Scientist: The target is FlgN, a flagellar biosynthesis protein from Gammaproteobacteria: MTALAAEQLIAQQLHNLQQLEELLSVEKEVLQKQSPQALTAVTEQKEALLKDIQQLDEQNAQNIILKNEVKSGIHQQEIAEIEAILLRCKDKNQVNGQIIQQSSLAAERMKNSLLENHNRSSMTYNSKGKKSGGLSSLGIKA

The starting binder is a nanobody: QVQLVETGGGLVQPGGSLRLSCTASGFDFSRAIMTWYRQAPGKQRELVAVIVPVEGITNYTDSVRGRFTISRDNTKNMVYLQMNSLKPEDTAVYYCNVLGRNSWGQGTQVTVSS

A model of the two together, with the target as the first chain:
Amino acid sequence: MTALAAEQLIAQQLHNLQQLEELLSVEKEVLQKQSPQALTAVTEQKEALLKDIQQLDEQNAQNIILKNEVKSGIHQQEIAEIEAILLRCKDKNQVNGQIIQQSSLAAERMKNSLLENHNRSSMTYNSKGKKSGGLSSLGIKA
Amino acid sequence: QVQLVETGGGLVQPGGSLRLSCTASGFDFSRAIMTWYRQAPGKQRELVAVIVPVEGITNYTDSVRGRFTISRDNTKNMVYLQMNSLKPEDTAVYYCNVLGRNSWGQGTQVTVSS
């Protein structure tokens, strides 16, 4: 991560979240087709995106210029977009979690691996405190 | 070193078709989720299409669904975007990328104008 202008840091986070939303839509289709190889690719990229989102949020929380601009309301439209995407991602992730829970017993080993990964993702979005489903650097609590 | 080179753009009339190509190198293409993005003047880059590496599972943004088709050739490390029924609002620079990657090439310009 580099010292980017505040506008670029918000744009990067918006981009990461747009990619996550798309990946969650693809995850739903892959779960319904029960393709282990495709699901492995999706799960790995989902973990990588969630990690990047969290790392950027932690970096942004230490950026004084960004913090001041958010307080003054300069980036309200982009922050509202980010909040909307986060809410849609939370909903899509819950739907995908239900699909995993209702999978047949014939896929039990794969189901258990997917539930463990999903529970980590749900803790990122829905856990208490600053590591829930929000972006504390932008004042978003999802 | 990841390299992604987009080609196939051009000027076309509304209702026309173009096929974009992307040549990829420097990574394991066979395991990558590949994407097409576009950026119109003065607008943010937006996702257009996604294709997973196995079973050809795809997804599209709503504005292009049914008109655009993403495909891939794992033997040639290439991604394609077939664009049909083109509209003026499809005018943009088109980029291919690996999902999750935030570095961009030059892209290929698509202009839809009467």

Numbering sequentially along each chain, how does it sit?

Colleague: Against the target's helices. Its CDR2 loop covers target Val26, Val30 and Ala41, CDR3 reaches target Gln19, Leu23 and Gln45, and the framework meets target His15 and Glu22. Every structure and binding verdict here is computed, not measured.

Scientist: Binder Val50 rests against target Glu22 and Val26. Would Val50Ile help or hurt?

Colleague: Neither, really, in the prediction, so valine stays. Isoleucine keeps target Val26 but loses Glu22, and its extra carbon brings no evident gain.

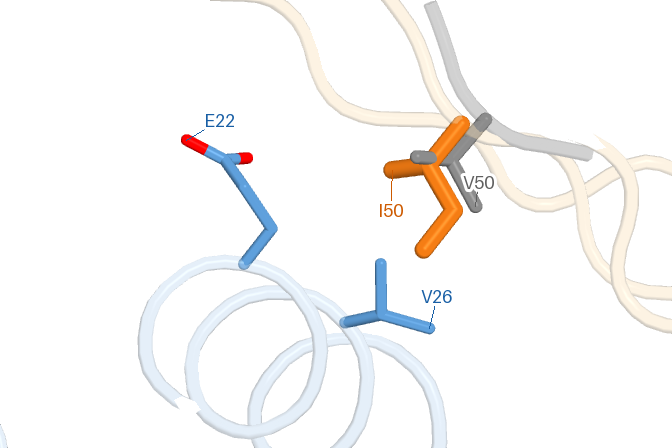
Val50Ile beside target Glu22 and Val26, with the old side chain gray, the new one orange and target residues blue. The close-ups each come from a single predicted structure, whose polar contacts are dashed; the text follows the consensus of the predictions, so the two can differ.

Scientist: I can only afford improvements. Does Ile33Tyr/Val54Asn/Thr58His/Leu99Gln qualify? Ile33 touches target Val42, Val54 target Gln37 and Ala38, and Leu99 target Leu23 and Gln45; Thr58 has no regular partner.

Colleague: It doesn't; predicted binding falls sharply, and no reliable pose emerges. Making three nonpolar contacts more polar may be responsible, but no single change can be blamed.

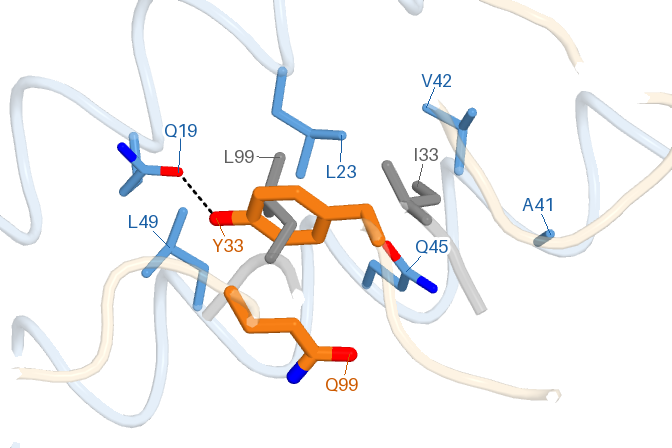
Ile33Tyr and Leu99Gln near target Leu23, Val42 and Gln45.

Scientist: Hypothetically, would Val52Ile/Leu99Phe/Gly100Pro/Arg101Leu make binding worse or better? Beside Leu99, Gly100's backbone hydrogen-bonds to target Gln19. Val52 grazes target Val26 and Val42, and Arg101 target His15 and Gln19.

Colleague: Far worse, as modelled, with no convincing placement. Proline's rigid backbone or phenylalanine's bulk could distort CDR3.

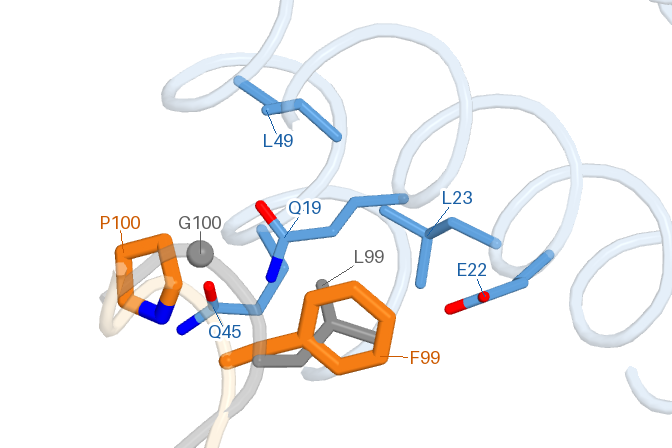
Leu99Phe and Gly100Pro near target Gln19, Leu23 and Gln45.

Scientist: Val52Ile/Val54Phe/Leu99Pro/Gly100Asp alters residues facing target Val26, Ala38, Leu23 and Gln19, respectively. Does it disrupt association?

Colleague: Yes, severely, the prediction says. Without a trustworthy pose, I can only suspect that proline and a new charge suit CDR3 poorly.

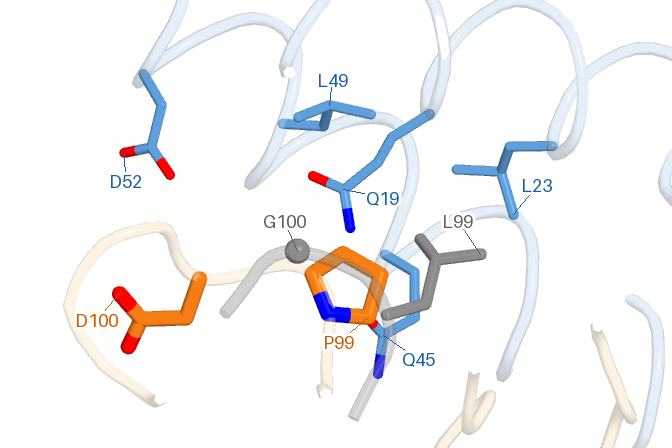
Leu99Pro and Gly100Asp near target Gln19, Leu23 and Asp52.

Scientist: Does Leu99Ile alone, at the contact with target Leu23 and Gln45, make a better binder?

Colleague: Yes, it is predicted to, and it becomes the running best. Isoleucine keeps target Leu23 and a backbone hydrogen bond to Gln45, and adds packing against Gln19. Its branching may fit better here, although binder Asn59 loses its hydrogen bond to target Glu22.

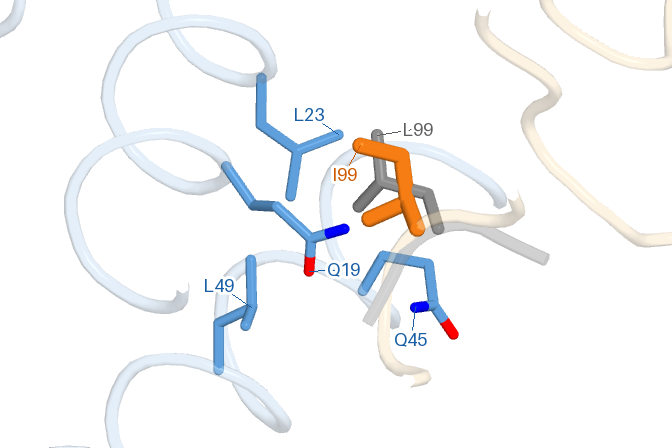
Leu99Ile among target Gln19, Leu23, Gln45 and Leu49.

Scientist: In CDR3, Asn102 hydrogen-bonds to target Gln12 and touches His15. Would Asn102Gln help or hurt?

Colleague: Neither, by the computation, so it is dropped. Glutamine bonds to target Asn16 and the backbone of Gln12, and binder Asn59 regains its bond. Losing contact with target His15 may offset that.

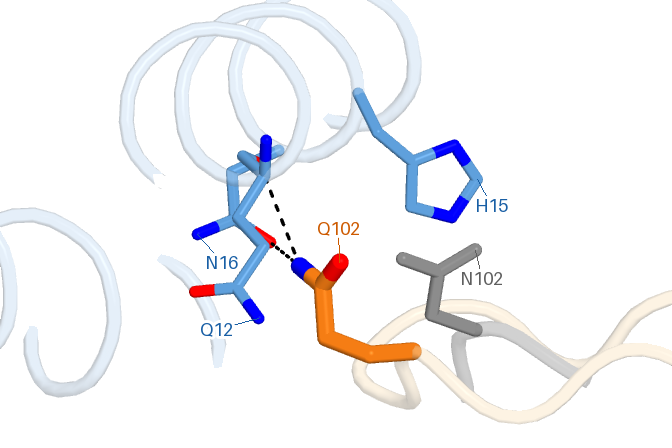
Asn102Gln beside target Gln12, His15 and Asn16.

Scientist: Ile99 lies against target Gln19 and Leu23. Does Ile99Gln earn a place in my budget?

Colleague: It doesn't; expected binding plunges, and the binder finds no dependable position. Glutamine is similar in size but polar, which suggests this spot needs a hydrophobic side chain.

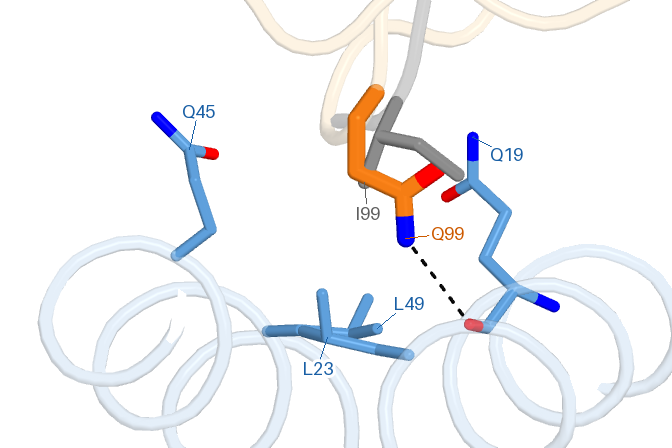
Ile99Gln near target Gln19, Leu23 and Gln45.

Scientist: Val50 still touches target Glu22 and Val26. With Ile99 present, would Val50Ile be worse or better?

Colleague: Better, in the prediction, and it joins the running best. Isoleucine holds both contacts, binder Val52 and Asn59 settle against target Val26, and binder Gln44 bonds to target Glu81, though Ile99 leaves target Leu23. Closer packing around Val26 may explain why a previously neutral change now pays.

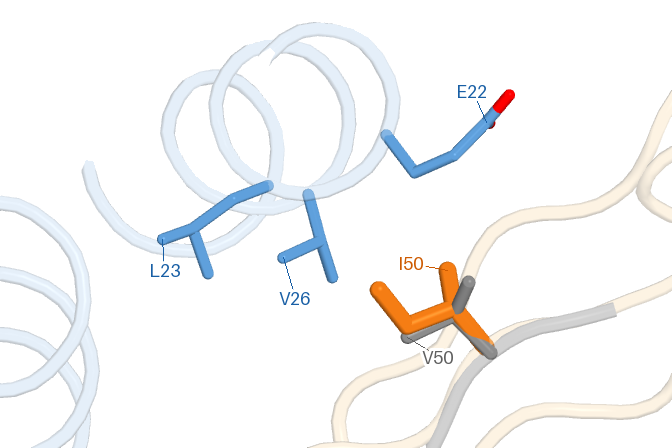
Val50Ile beside target Glu22, Leu23 and Val26.

Scientist: Gly100 holds target Gln19 through its backbone. Does Gly100Asn disrupt association?

Colleague: Yes, modelled association weakens, so glycine stays. Asparagine keeps that bond, adds bonds to target Gln45 and touches Leu49. But binder Val98 and Arg101 lose backbone bonds to target Gln19, and Arg101 another to His15, which probably outweighs the gains.

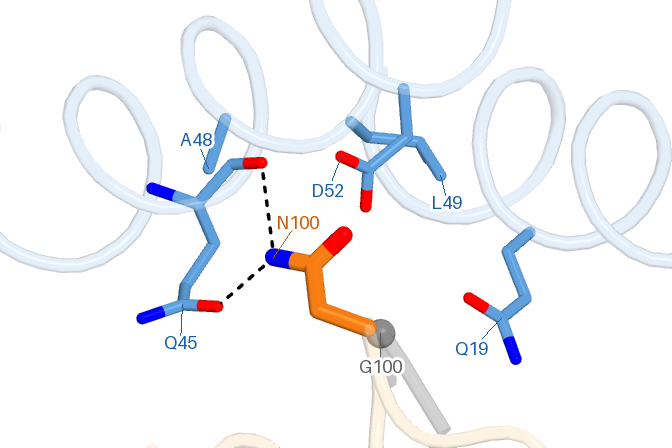
Gly100Asn near target Gln19, Gln45 and Leu49.

Scientist: Arg101's backbone bonds to target His15 and Gln19. Does Arg101Gly make a better binder?

Colleague: No, it's predicted to be about the same, and isn't kept. The His15 bond survives, while binder positions 97, 98 and 101 lose bonds to target Gln19, and Asn102 leaves target Gln12. The contacts don't explain why that costs so little.

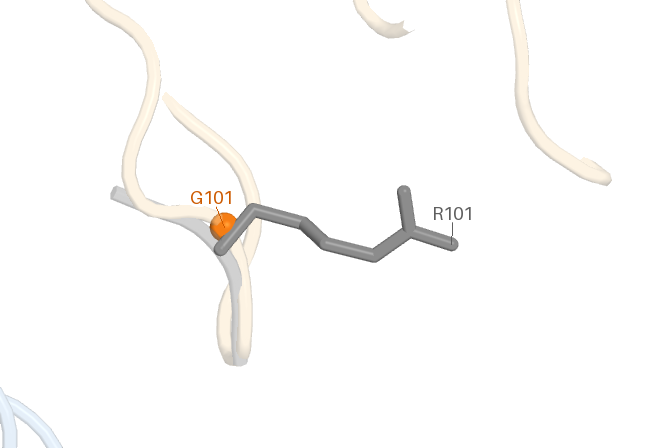
Arg101Gly, with no target residue close enough to draw.

Scientist: Would Arg101Lys, at those same backbone contacts, help or hurt?

Colleague: Neither, as computed, so the running best stands. Both bonds persist, consistent with the side chain mattering little.

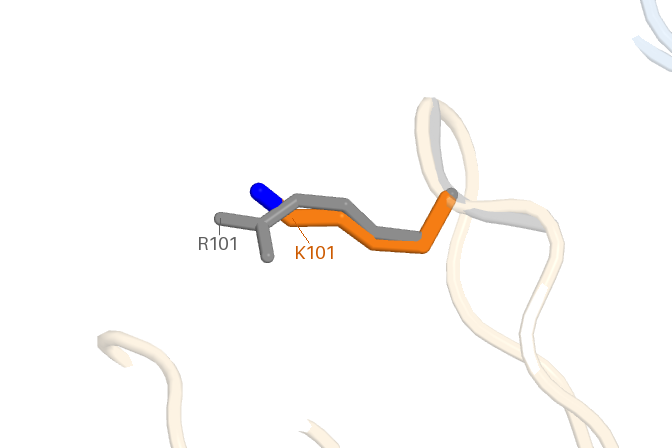
Arg101Lys, with no target residue near enough to show.

Scientist: Is Arg31His/Asn97Val/Gly100Ala/Arg101Phe worth paying for? In CDR1, Arg31 forms a salt bridge with target Glu44, and the other three all bond to target Gln19.

Colleague: No; predicted binding drops steeply, leaving no credible pose. Disturbing the network around Gln19 is a plausible cause, but this round cannot separate the changes.

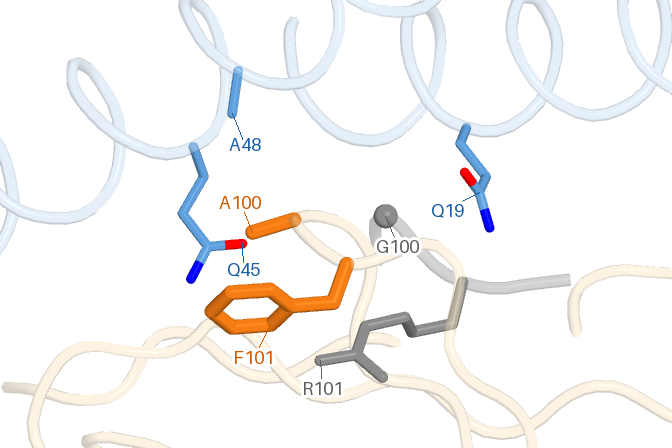
Gly100Ala and Arg101Phe with target Gln19, Gln45 and Ala48.

Scientist: Suppose we take Val54Gly/Ile99Leu/Gly100Asn/Arg101Gly. Val54 touches target Gln37 and Ala38, Ile99 touches target Gln19 and Gln45, and the other two make those backbone bonds. Worse or better?

Colleague: Better, by prediction, and all four enter the running best. Leu99 contacts target Gln19, Leu23 and Gln45. Asn100 bonds to target Gln19 and Asp52 and leans on Leu49, while the glycines make little or no contact. Binder Tyr37 gains target His15 and Gln19, and Ile33 gains target Ala41, although links to target Glu44, Glu81 and Ser35 go. Perhaps flexible Gly101 lets the loop accommodate asparagine, but that isn't isolated.

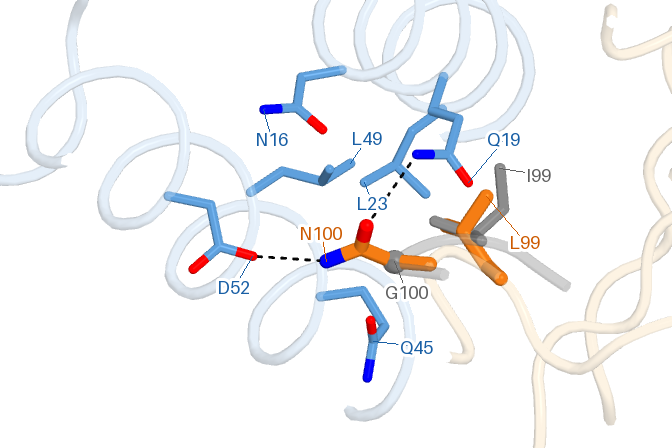
Ile99Leu and Gly100Asn among target Gln19, Leu23, Leu49 and Asp52.

Scientist: Does Ile50Val/Val52Leu/Pro53Met/Ile57Ala disrupt association? Ile50, Val52 and Ile57 surround target Val26, Ile57 also reaches target Glu29, Val30 and Lys33, and Pro53 meets target Ala41.

Colleague: Yes, it is expected to suffer greatly, and the placement becomes uncertain. Shrinking two side chains while enlarging two others probably spoils CDR2's fit against this largely nonpolar patch.

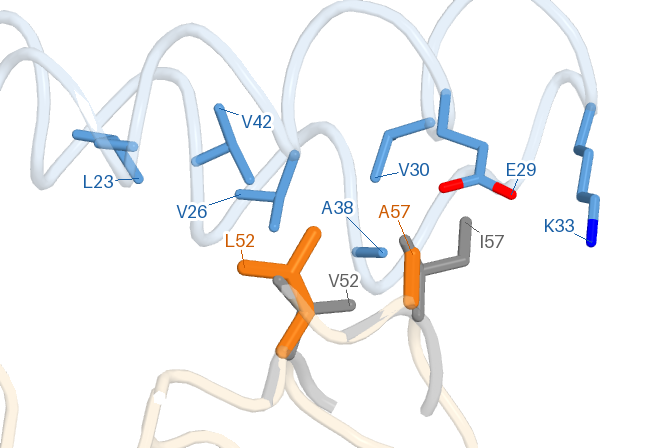
Val52Leu and Ile57Ala laid onto the earlier design's pose, near target Val26, Val30 and Ala38.

Scientist: Binder Asn59 hydrogen-bonds to target Glu22 and touches Ser25. Does Asn59Gln make a better binder?

Colleague: No, a worse one in the model. Glutamine touches target Ser25 and Val26 but loses the bond, and binder Val52 and Ile57 come off Val26. The longer side chain seems to intrude on their packing.

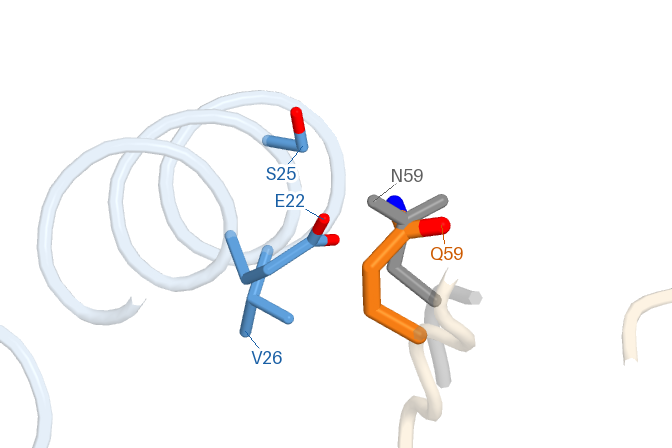
Asn59Gln beside target Glu22, Ser25 and Val26.

Scientist: Arg31 now only brushes target Ala41 and Glu44. Would Arg31Lys help or hurt?

Colleague: Neither, really; predicted binding is level, and arginine stays. Lysine just skims target Gln37 and Ala41, so this position looks peripheral.

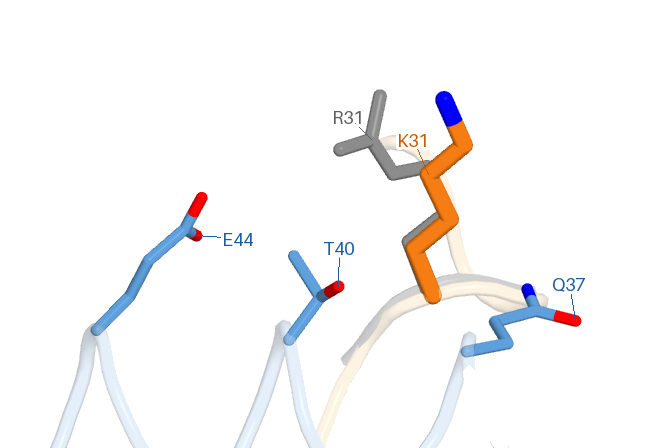
Arg31Lys near target Gln37, Thr40 and Glu44.

Scientist: Asn100 bonds to target Gln19 and Asp52 and touches Leu49. Does Asn100Gly qualify for my budget?

Colleague: It doesn't; computed binding goes down, so asparagine stays. Glycine keeps only the backbone bond to Gln19, though binder Leu99 regains one to target Gln45. Asparagine's side-chain contacts apparently matter in this loop, even though it hurt in the earlier setting.

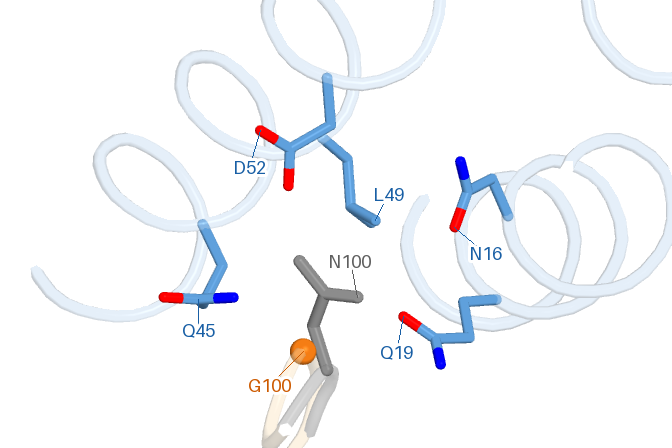
Asn100Gly near target Gln19, Leu49 and Asp52.

Scientist: Which design comes out best overall?

Colleague: The one carrying Val50Ile/Val54Gly/Gly100Asn/Arg101Gly, with a confidently modelled interface and far better predicted binding than the start: QVQLVETGGGLVQPGGSLRLSCTASGFDFSRAIMTWYRQAPGKQRELVAIIVPGEGITNYTDSVRGRFTISRDNTKNMVYLQMNSLKPEDTAVYYCNVLNGNSWGQGTQVTVSS

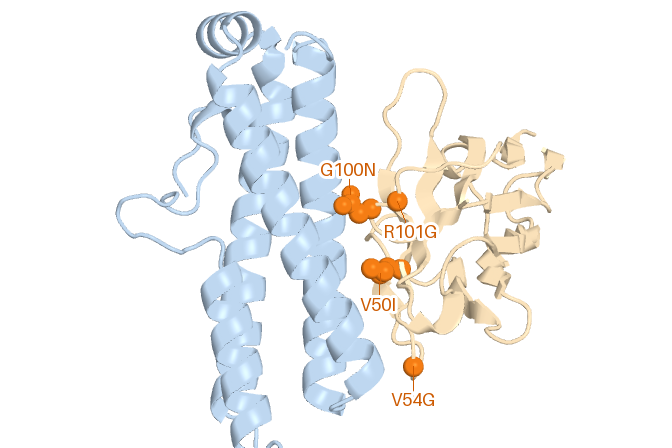
The final complex, with the target pale blue, the binder pale orange and side chains that differ from the start as orange spheres.

Scientist: So what does this target want from a binder?

Colleague: The predictions favor a closely fitted nonpolar CDR2, with Ile50, Val52 and Ile57 around target Val26 and Pro53 against target Ala41. They also favor leucine or isoleucine at binder position 99, beside target Gln19 and Leu23. Polar partners border that core: binder Asn59 for target Glu22, Tyr37 for target Gln19 and, when the surrounding sequence allows, Asn100 for target Gln19 and Asp52.

Binder positions 31, 101 and 102 tolerate the single changes tried. The predictions disfavor glutamine at 99 or 59, wholesale reshaping of CDR2, and the combinations that put proline into CDR3. Positions 50 and 100 need judging in context, because the same change fares differently as the rest of the binder changes.